User: The target is 3-dehydroquinate dehydratase from Azorhizobium caulinodans: MSDTIHVLNGPNLNLLGTREPGIYGAATLADVEALCRTTAAQHGLELVFRQSNHEGDLVDWIQAAAGSVGVVLNAGAYTHTSVALRDAIAGTGVPAVEVHLSNVFAREPFRHHSYLSPVVRGVICGFGPQSYVLGITALATTRPARP

The starting design is a 70-residue minibinder: STPRYTFNTEEEFLDKILEILAANQQDPDVNVVVIQKGKDPDDGGDVVKIYAHYYDLPEPEIFIVYLLPQ

The predicted pose of the binder on its target:
């Protein structure tokens, strides 16, 4: 198991801070990355932080995270549509936590269902950037000791 | 009955959430933990529900953590 935690961000998260600040807040993705880096460092972990609008990139990155401490995944809209991401998590067995900036259960009905929730260790929503902090902390504190 | 925890500082509120999350993620009988943040409809305070789902039981254990309005 490597001492790396992967924070992976799906479509449109590169626009964080400029769109819909009433829903997502004013923090940018760079602000989220900085927070994640501080949190990972507090647990002695290296951070891989990535974003893509392409489903295939996220699939590849989940596979590349196999053997790490785990994946904190904000899949954006793919949360509600992607069997491919679900199968990547299930197929690799990588520990994963699903995160959302907003409380998706307070939004449109199509956001209430997650293809990822059956294969992740937890779902954290509605805390803004702190959703990522909670996800990193959860994976860091439940990791097995290194042999 | 459902454990309920009330706090008036954000730090204590988040610390308790992390405590419950860590305890349930270390429990081998727990399948998945779901954490939802919402608002209390009466006073607008932050309400967090934590659902610990078990592999072999239909109903989750539920923890409620509440941050009083600031």
């Amino acid at each position: 198991m490597s001492d790396t935690i992967h924070v992976l961000n799906g479509p449109n998260l590169n626009l964080l801070g400029t769109r819909e600040p009433g829903i997502y807040g004013a923090a940018t993705l760079a602000d989220v990355e900085a927070l994640c880096r501080t949190t990972a460092a507090q647990h002695g972990l290296e951070l891989v932080f990535r974003q893509s609008n392409h489903e295939g990139d996220l699939v590849d990155w989940i596979q590349a995270a196999a053997g790490s401490v785990g994946v904190v995944l904000n899949a954006g809209a793919y949360t509600h549509t992607s069997v491919a991401l679900r199968d990547a998590i299930a197929g690799t067995g990588v520990p994963a936590v699903e995160v959302h900036l907003s409380n998706v259960f307070a939004r449109e009905p199509f956001r209430h269902h997650s293809y990822l929730s059956p294969v992740v260790r937890g779902v954290i929503c509605g805390f803004g950037p702190q959703s990522y902090v909670l996800g990193i902390t959860a994976l860091a504190t439940t990791r097995p000791a290194r042999p | 009955s459902t454990p309920r925890y009330t706090f008036n500082t954000e730090e204590e509120f988040l610390d308790k959430i992390l405590e419950i999350l860590a305890a349930n993620q270390q429990d081998p009988d727990v399948n998945v933990v779901v954490i939802q943040k919402g608002k209390d409809p009466d006073d607008g305070g932050d309400v967090v529900k934590i659902y610990a789902h078990y592999y072999d039981l239909p109903e989750p254990e539920i923890f409620i953590v509440y941050l009083l309005p600031q």

Where is the site?

Reply: It centres on the target strand from G122 to C125, with nearby loops carrying N103, S117, R121 and F127, and a helical face running from Q130 to T142. All structures and binding effects here are predictions from modelled interfaces, not measurements.

User: What does L14M do in the binder's first helix?

Reply: L14 has no assignable partners, because the starting design has no reliable placement on the target. The mutant is equally poor by the score. It also lacks a settled position, so the start remains the current lead.

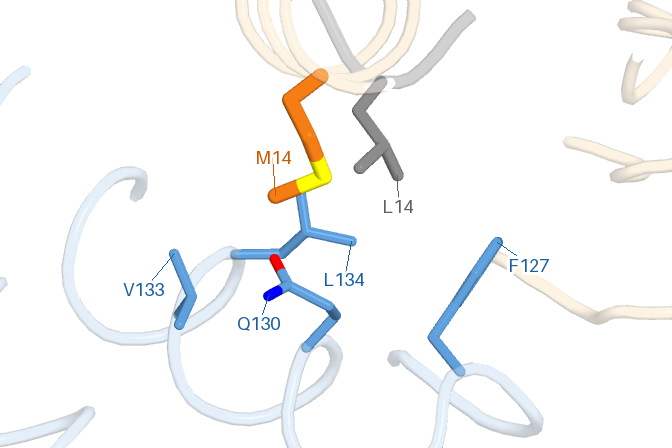
L14M is shown with target F127, Q130, V133 and L134, with the old side chain gray, the new one orange and target residues blue. Each close-up shows one of several predicted models, with close polar atoms joined by dashes; a bond that most other predictions lack is treated as absent in the text.

User: And V34W, in the binder's second strand?

Reply: The contacts of V34 are likewise unknown. Predicted binding stays just as poor. The larger ring brings no dependable binding mode, and the swap is dropped.

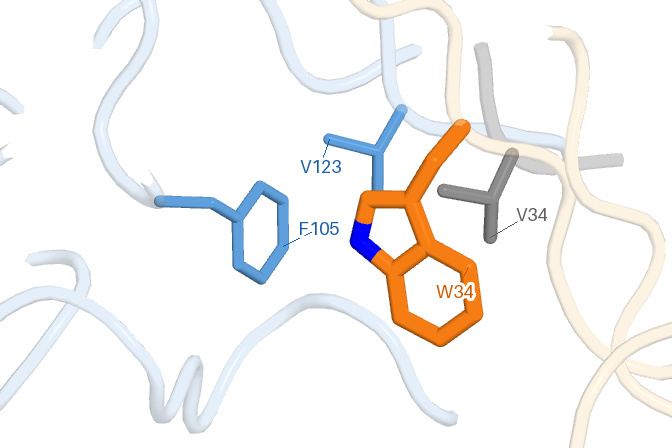
V34W is shown with target F105 and V123.

User: What about L18T/Q25M/N31E/V32K?

Reply: L18 and Q25 sit in the first helix, N31 and V32 in the second strand, all without defined contacts. Predicted affinity increases greatly, and this mutant becomes the current lead.

Binder M25 rests against target R121, A138 and T142, while T18 only grazes target L134 and T137. Binder E31 forms a backbone hydrogen bond to R121. Binder K32 hydrogen-bonds to the backbone of target S117 and lies against V120 and R121. Methionine and lysine may provide the reach to anchor both helix and strand around R121, but no swap can take the credit alone.

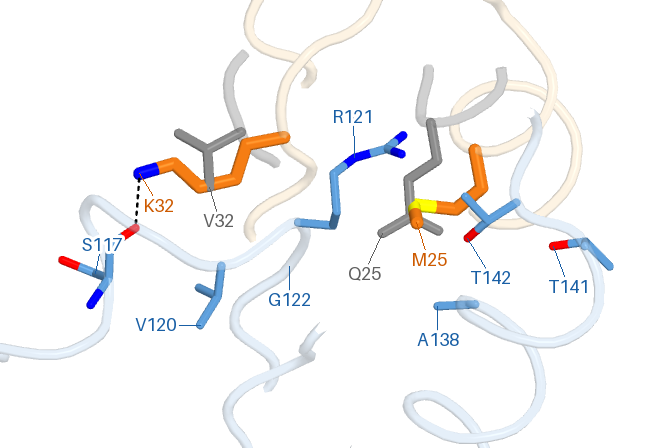
Q25M and V32K are shown with target S117, V120, R121, A138 and T142.

User: How does T18I/A22Q/M25L/D56Q compare with that?

Reply: In the current lead, T18 brushes target L134 and T137, A22 meets T141, M25 meets R121, A138 and T142, and the loop residue D56 has no lasting partner. Predicted affinity is about the same, so the current lead stays.

I18 now presses on target L134, Q22 hydrogen-bonds to T141, and L25 keeps methionine's partners while adding a backbone hydrogen bond to R121. However, binder L14 loses target F127, and binder I17 and L21 lose L134. Gains and losses along the helix may cancel.

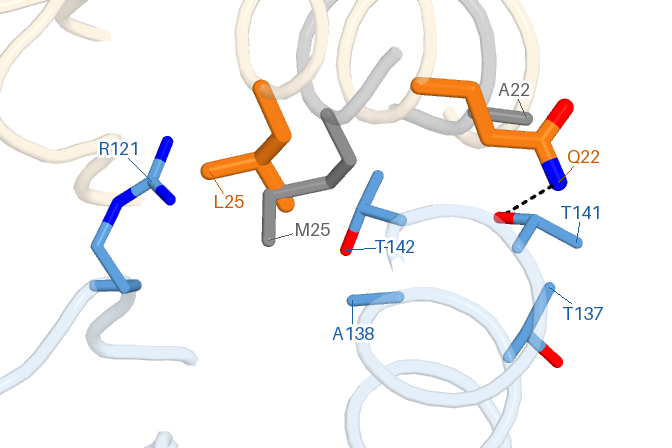
M25L and A22Q are shown with target R121, T137, A138, T141 and T142.

User: What does V34W do in this background?

Reply: Here binder V34 sits against target V123. The mutant is predicted to bind far worse and is set aside. The binder no longer has a reliable placement, which suggests that tryptophan is too bulky where the two strands meet.

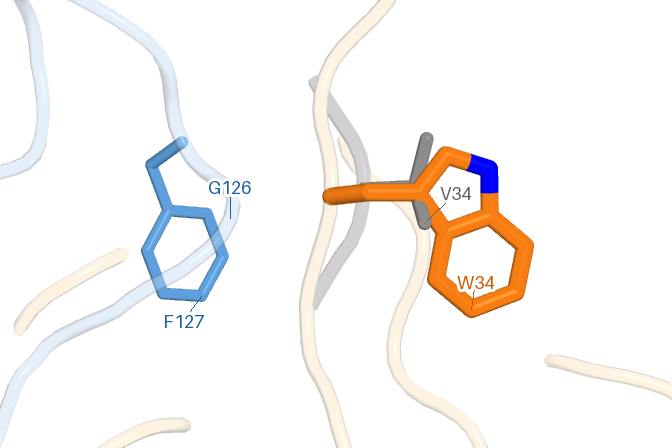
V34W is shown with target G126 and F127, with the old binder laid onto the new pose.

User: And I17R/Q26E/E31L/Q36F?

Reply: From the helix, I17 touches target F127 and L134, and Q26 touches T141. From the strand, the E31 backbone bonds to target R121, and Q36 lies against F105 and C125. Predicted affinity decreases sharply, leaving the current lead in place. No trustworthy contacts remain. Putting a charged arginine against hydrophobic F127 and L134 is a plausible cause, though the other swaps may contribute.

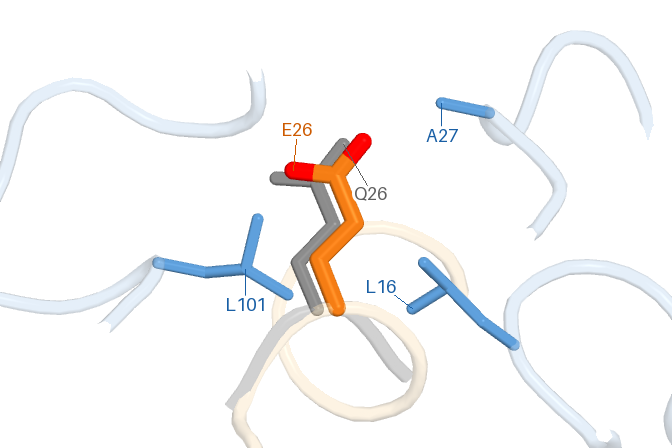
Q26E is shown with target L16, A27 and L101, with the old binder laid onto the new pose.

User: What happens with D56Q alone?

Reply: Binder D56 makes no consistent contact with the target. The mutant is about level by the score and is not kept. Q56 finds no partner either, which probably explains why the charge matters little, although a few contacts elsewhere drop away.

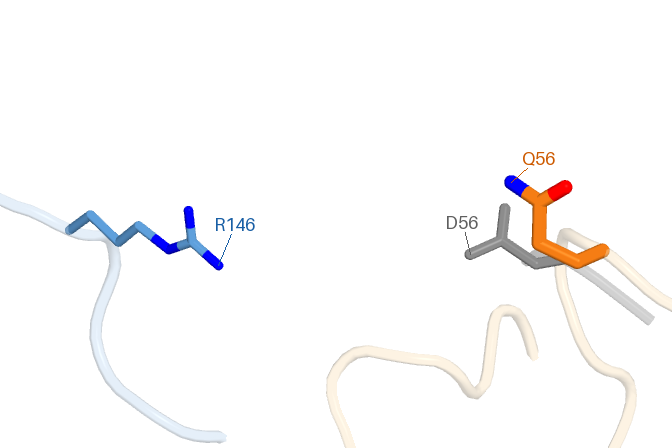
D56Q is shown with target R146.

User: How about K37L, in the second strand?

Reply: The backbone of binder K37 hydrogen-bonds to target N103 and C125, and the residue lies over G126 and F127. Predicted binding is essentially unchanged, so K37 stays. Leucine preserves all these interactions, suggesting that the backbone and a nonpolar stretch of side chain matter more here than the positive charge.

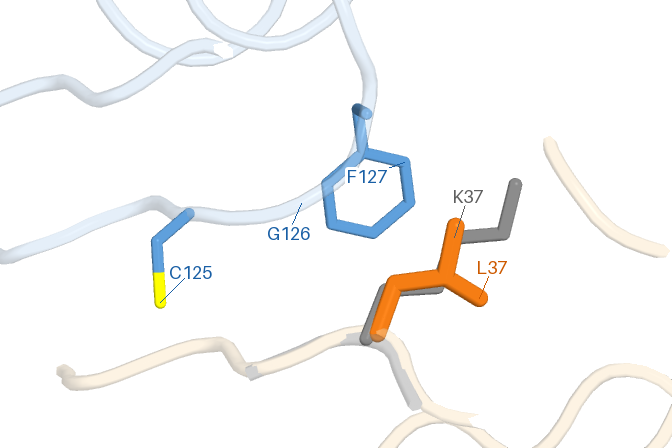
K37L is shown with target C125, G126 and F127.

User: And K32E?

Reply: Binder K32 bonds to the backbone of target S117 and leans on V120 and R121. This swap is predicted to diminish binding greatly, so lysine is retained. The mutant has no settled position. Lysine can donate a hydrogen bond to a backbone carbonyl, whereas glutamate's carboxylate cannot and may be repelled by it. That hints that V32K matters in the earlier combined mutant.

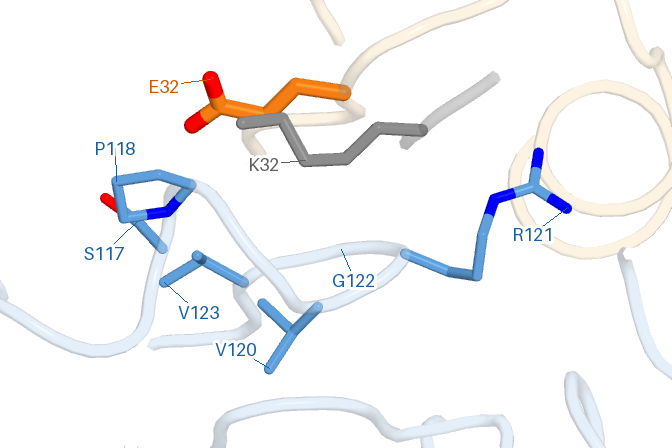
K32E is shown with target S117, P118, V120 and R121.

User: What comes of A22Y/V30Q/Y55W/D56Q?

Reply: Binder A22 rests on target T141. In the binder's loops, V30 skims target R121, while Y55 and D56 have no regular partners. The mutant is far inferior by the score and is dropped. It cannot be placed with confidence. Tyrosine might crowd the target helix, but the swaps at 30 and 55 could also be responsible. D56Q is a less likely cause, being neutral alone.

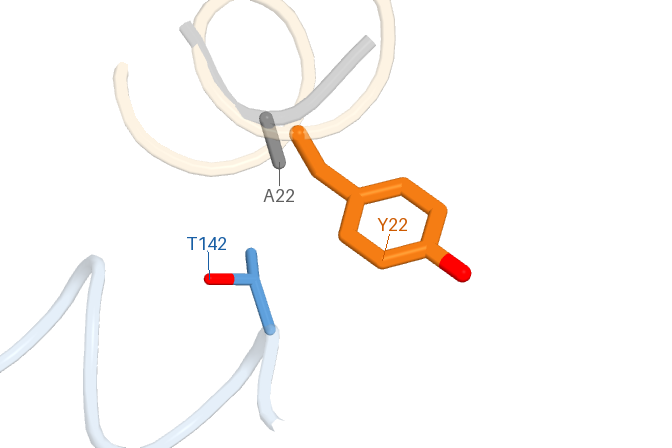
A22Y is shown with target T142, with the old binder laid onto the new pose.

User: What does V33R do?

Reply: Binder V33 pairs backbone to backbone with target R121 and V123. Predicted affinity decreases steeply, and valine stays.

R33 keeps the pairing and even adds a hydrogen bond to the R121 backbone. Yet binder M25 and E31 lose their hold on R121, and binder L14 loses target F127. A long, positive side chain beside the target's arginine may disturb the surrounding fit, costing more than the new bond provides.

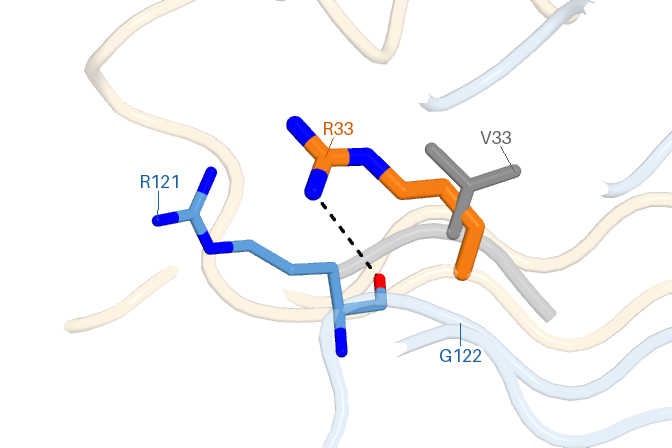
V33R is shown with target R121 and G122.

User: And P28L, in the loop after the binder's helix?

Reply: P28 has no persistent contact with the target. The mutant is predicted to bind much worse, so the current lead stands. Its placement becomes uncertain, and direct contacts do not explain why. Proline restricts the backbone and may hold the loop in a shape that aligns helix and strand.

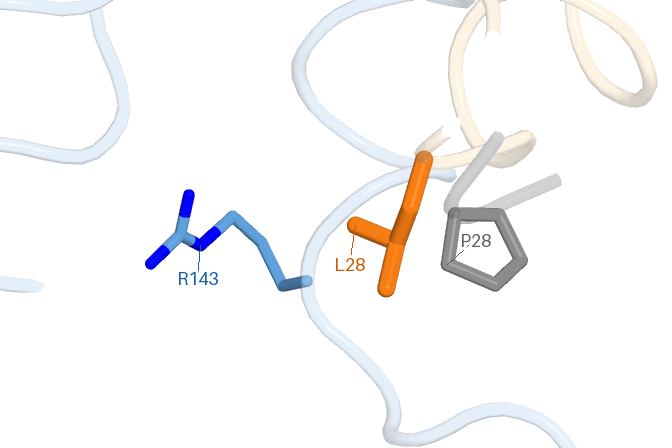
P28L is shown with target R143.

User: How does L14M fare on the current lead?

Reply: Binder L14 now lies against target F127. The swap is predicted to boost binding slightly, and this mutant becomes the current lead. M14 keeps F127 and also reaches target L134, while binder D29 gains a salt bridge with target R146. Flexible methionine may cover the hydrophobic patch a little better. Since it does nothing for the starting design, the benefit seems to require an already positioned binder.

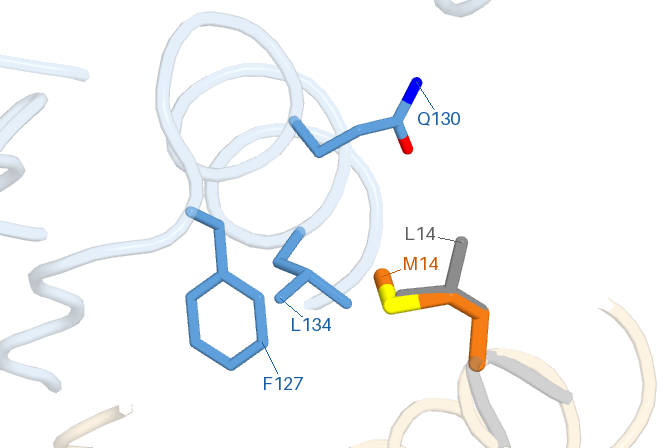
L14M is shown with target F127, Q130 and L134.

User: What about V48A, in the binder's third strand?

Reply: V48 also touches target F127. The mutant is slightly superior by the score and takes over as the current lead. A48 still meets F127, and binder M14 gains contact with target Q130. The D29 salt bridge disappears, as do contacts from binder M25 and Q26 to target R143. A smaller side chain may let the binder settle more comfortably around F127.

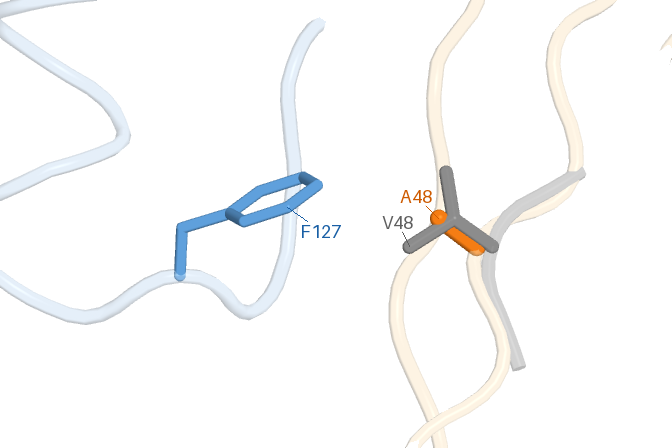
V48A is shown with target F127.

User: Which design ranks highest overall?

Reply: The one carrying L14M/L18T/Q25M/N31E/V32K/V48A, which has a confidently modelled interface and is predicted to bind far better than the start: STPRYTFNTEEEFMDKITEILAANMQDPDVEKVVIQKGKDPDDGGDVAKIYAHYYDLPEPEIFIVYLLPQ

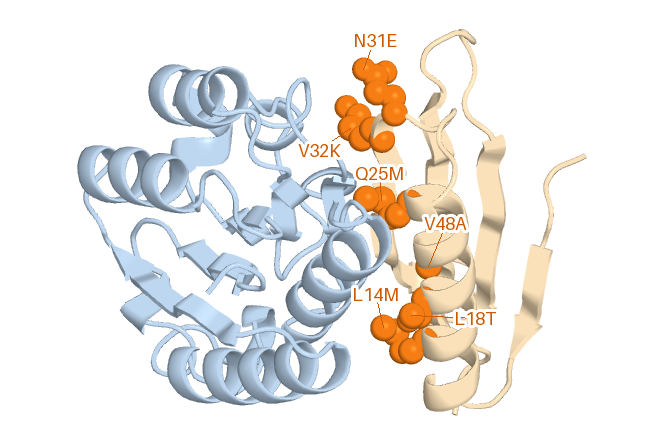
The whole final complex is shown with the target pale blue, the binder pale orange and side chains that differ from the start as orange spheres.

User: So what does this target want from a binder?

Reply: The predictions favor a strand that pairs with the target's own, using the backbones of binder V33, I35 and K37 against target R121, V123 and C125. Compact valines suit positions 33 and 34, while 37 accepts lysine or leucine. Position 32 appears to need a long hydrogen-bond donor such as lysine to reach target S117.

They also favor nonpolar cover beside that strand. Binder M14, I17, I35 and a small A48 surround target F127, binder L21 meets target L134 and A138, and binder M25 lies between target R121 and the target helix. Proline is favored at binder position 28, despite making no steady contact.

The predictions argue against glutamate at 32, arginine at 33, tryptophan at 34 and leucine at 28. Charge at 17 and a large ring at 22 also look risky, though that evidence comes only from combined swaps.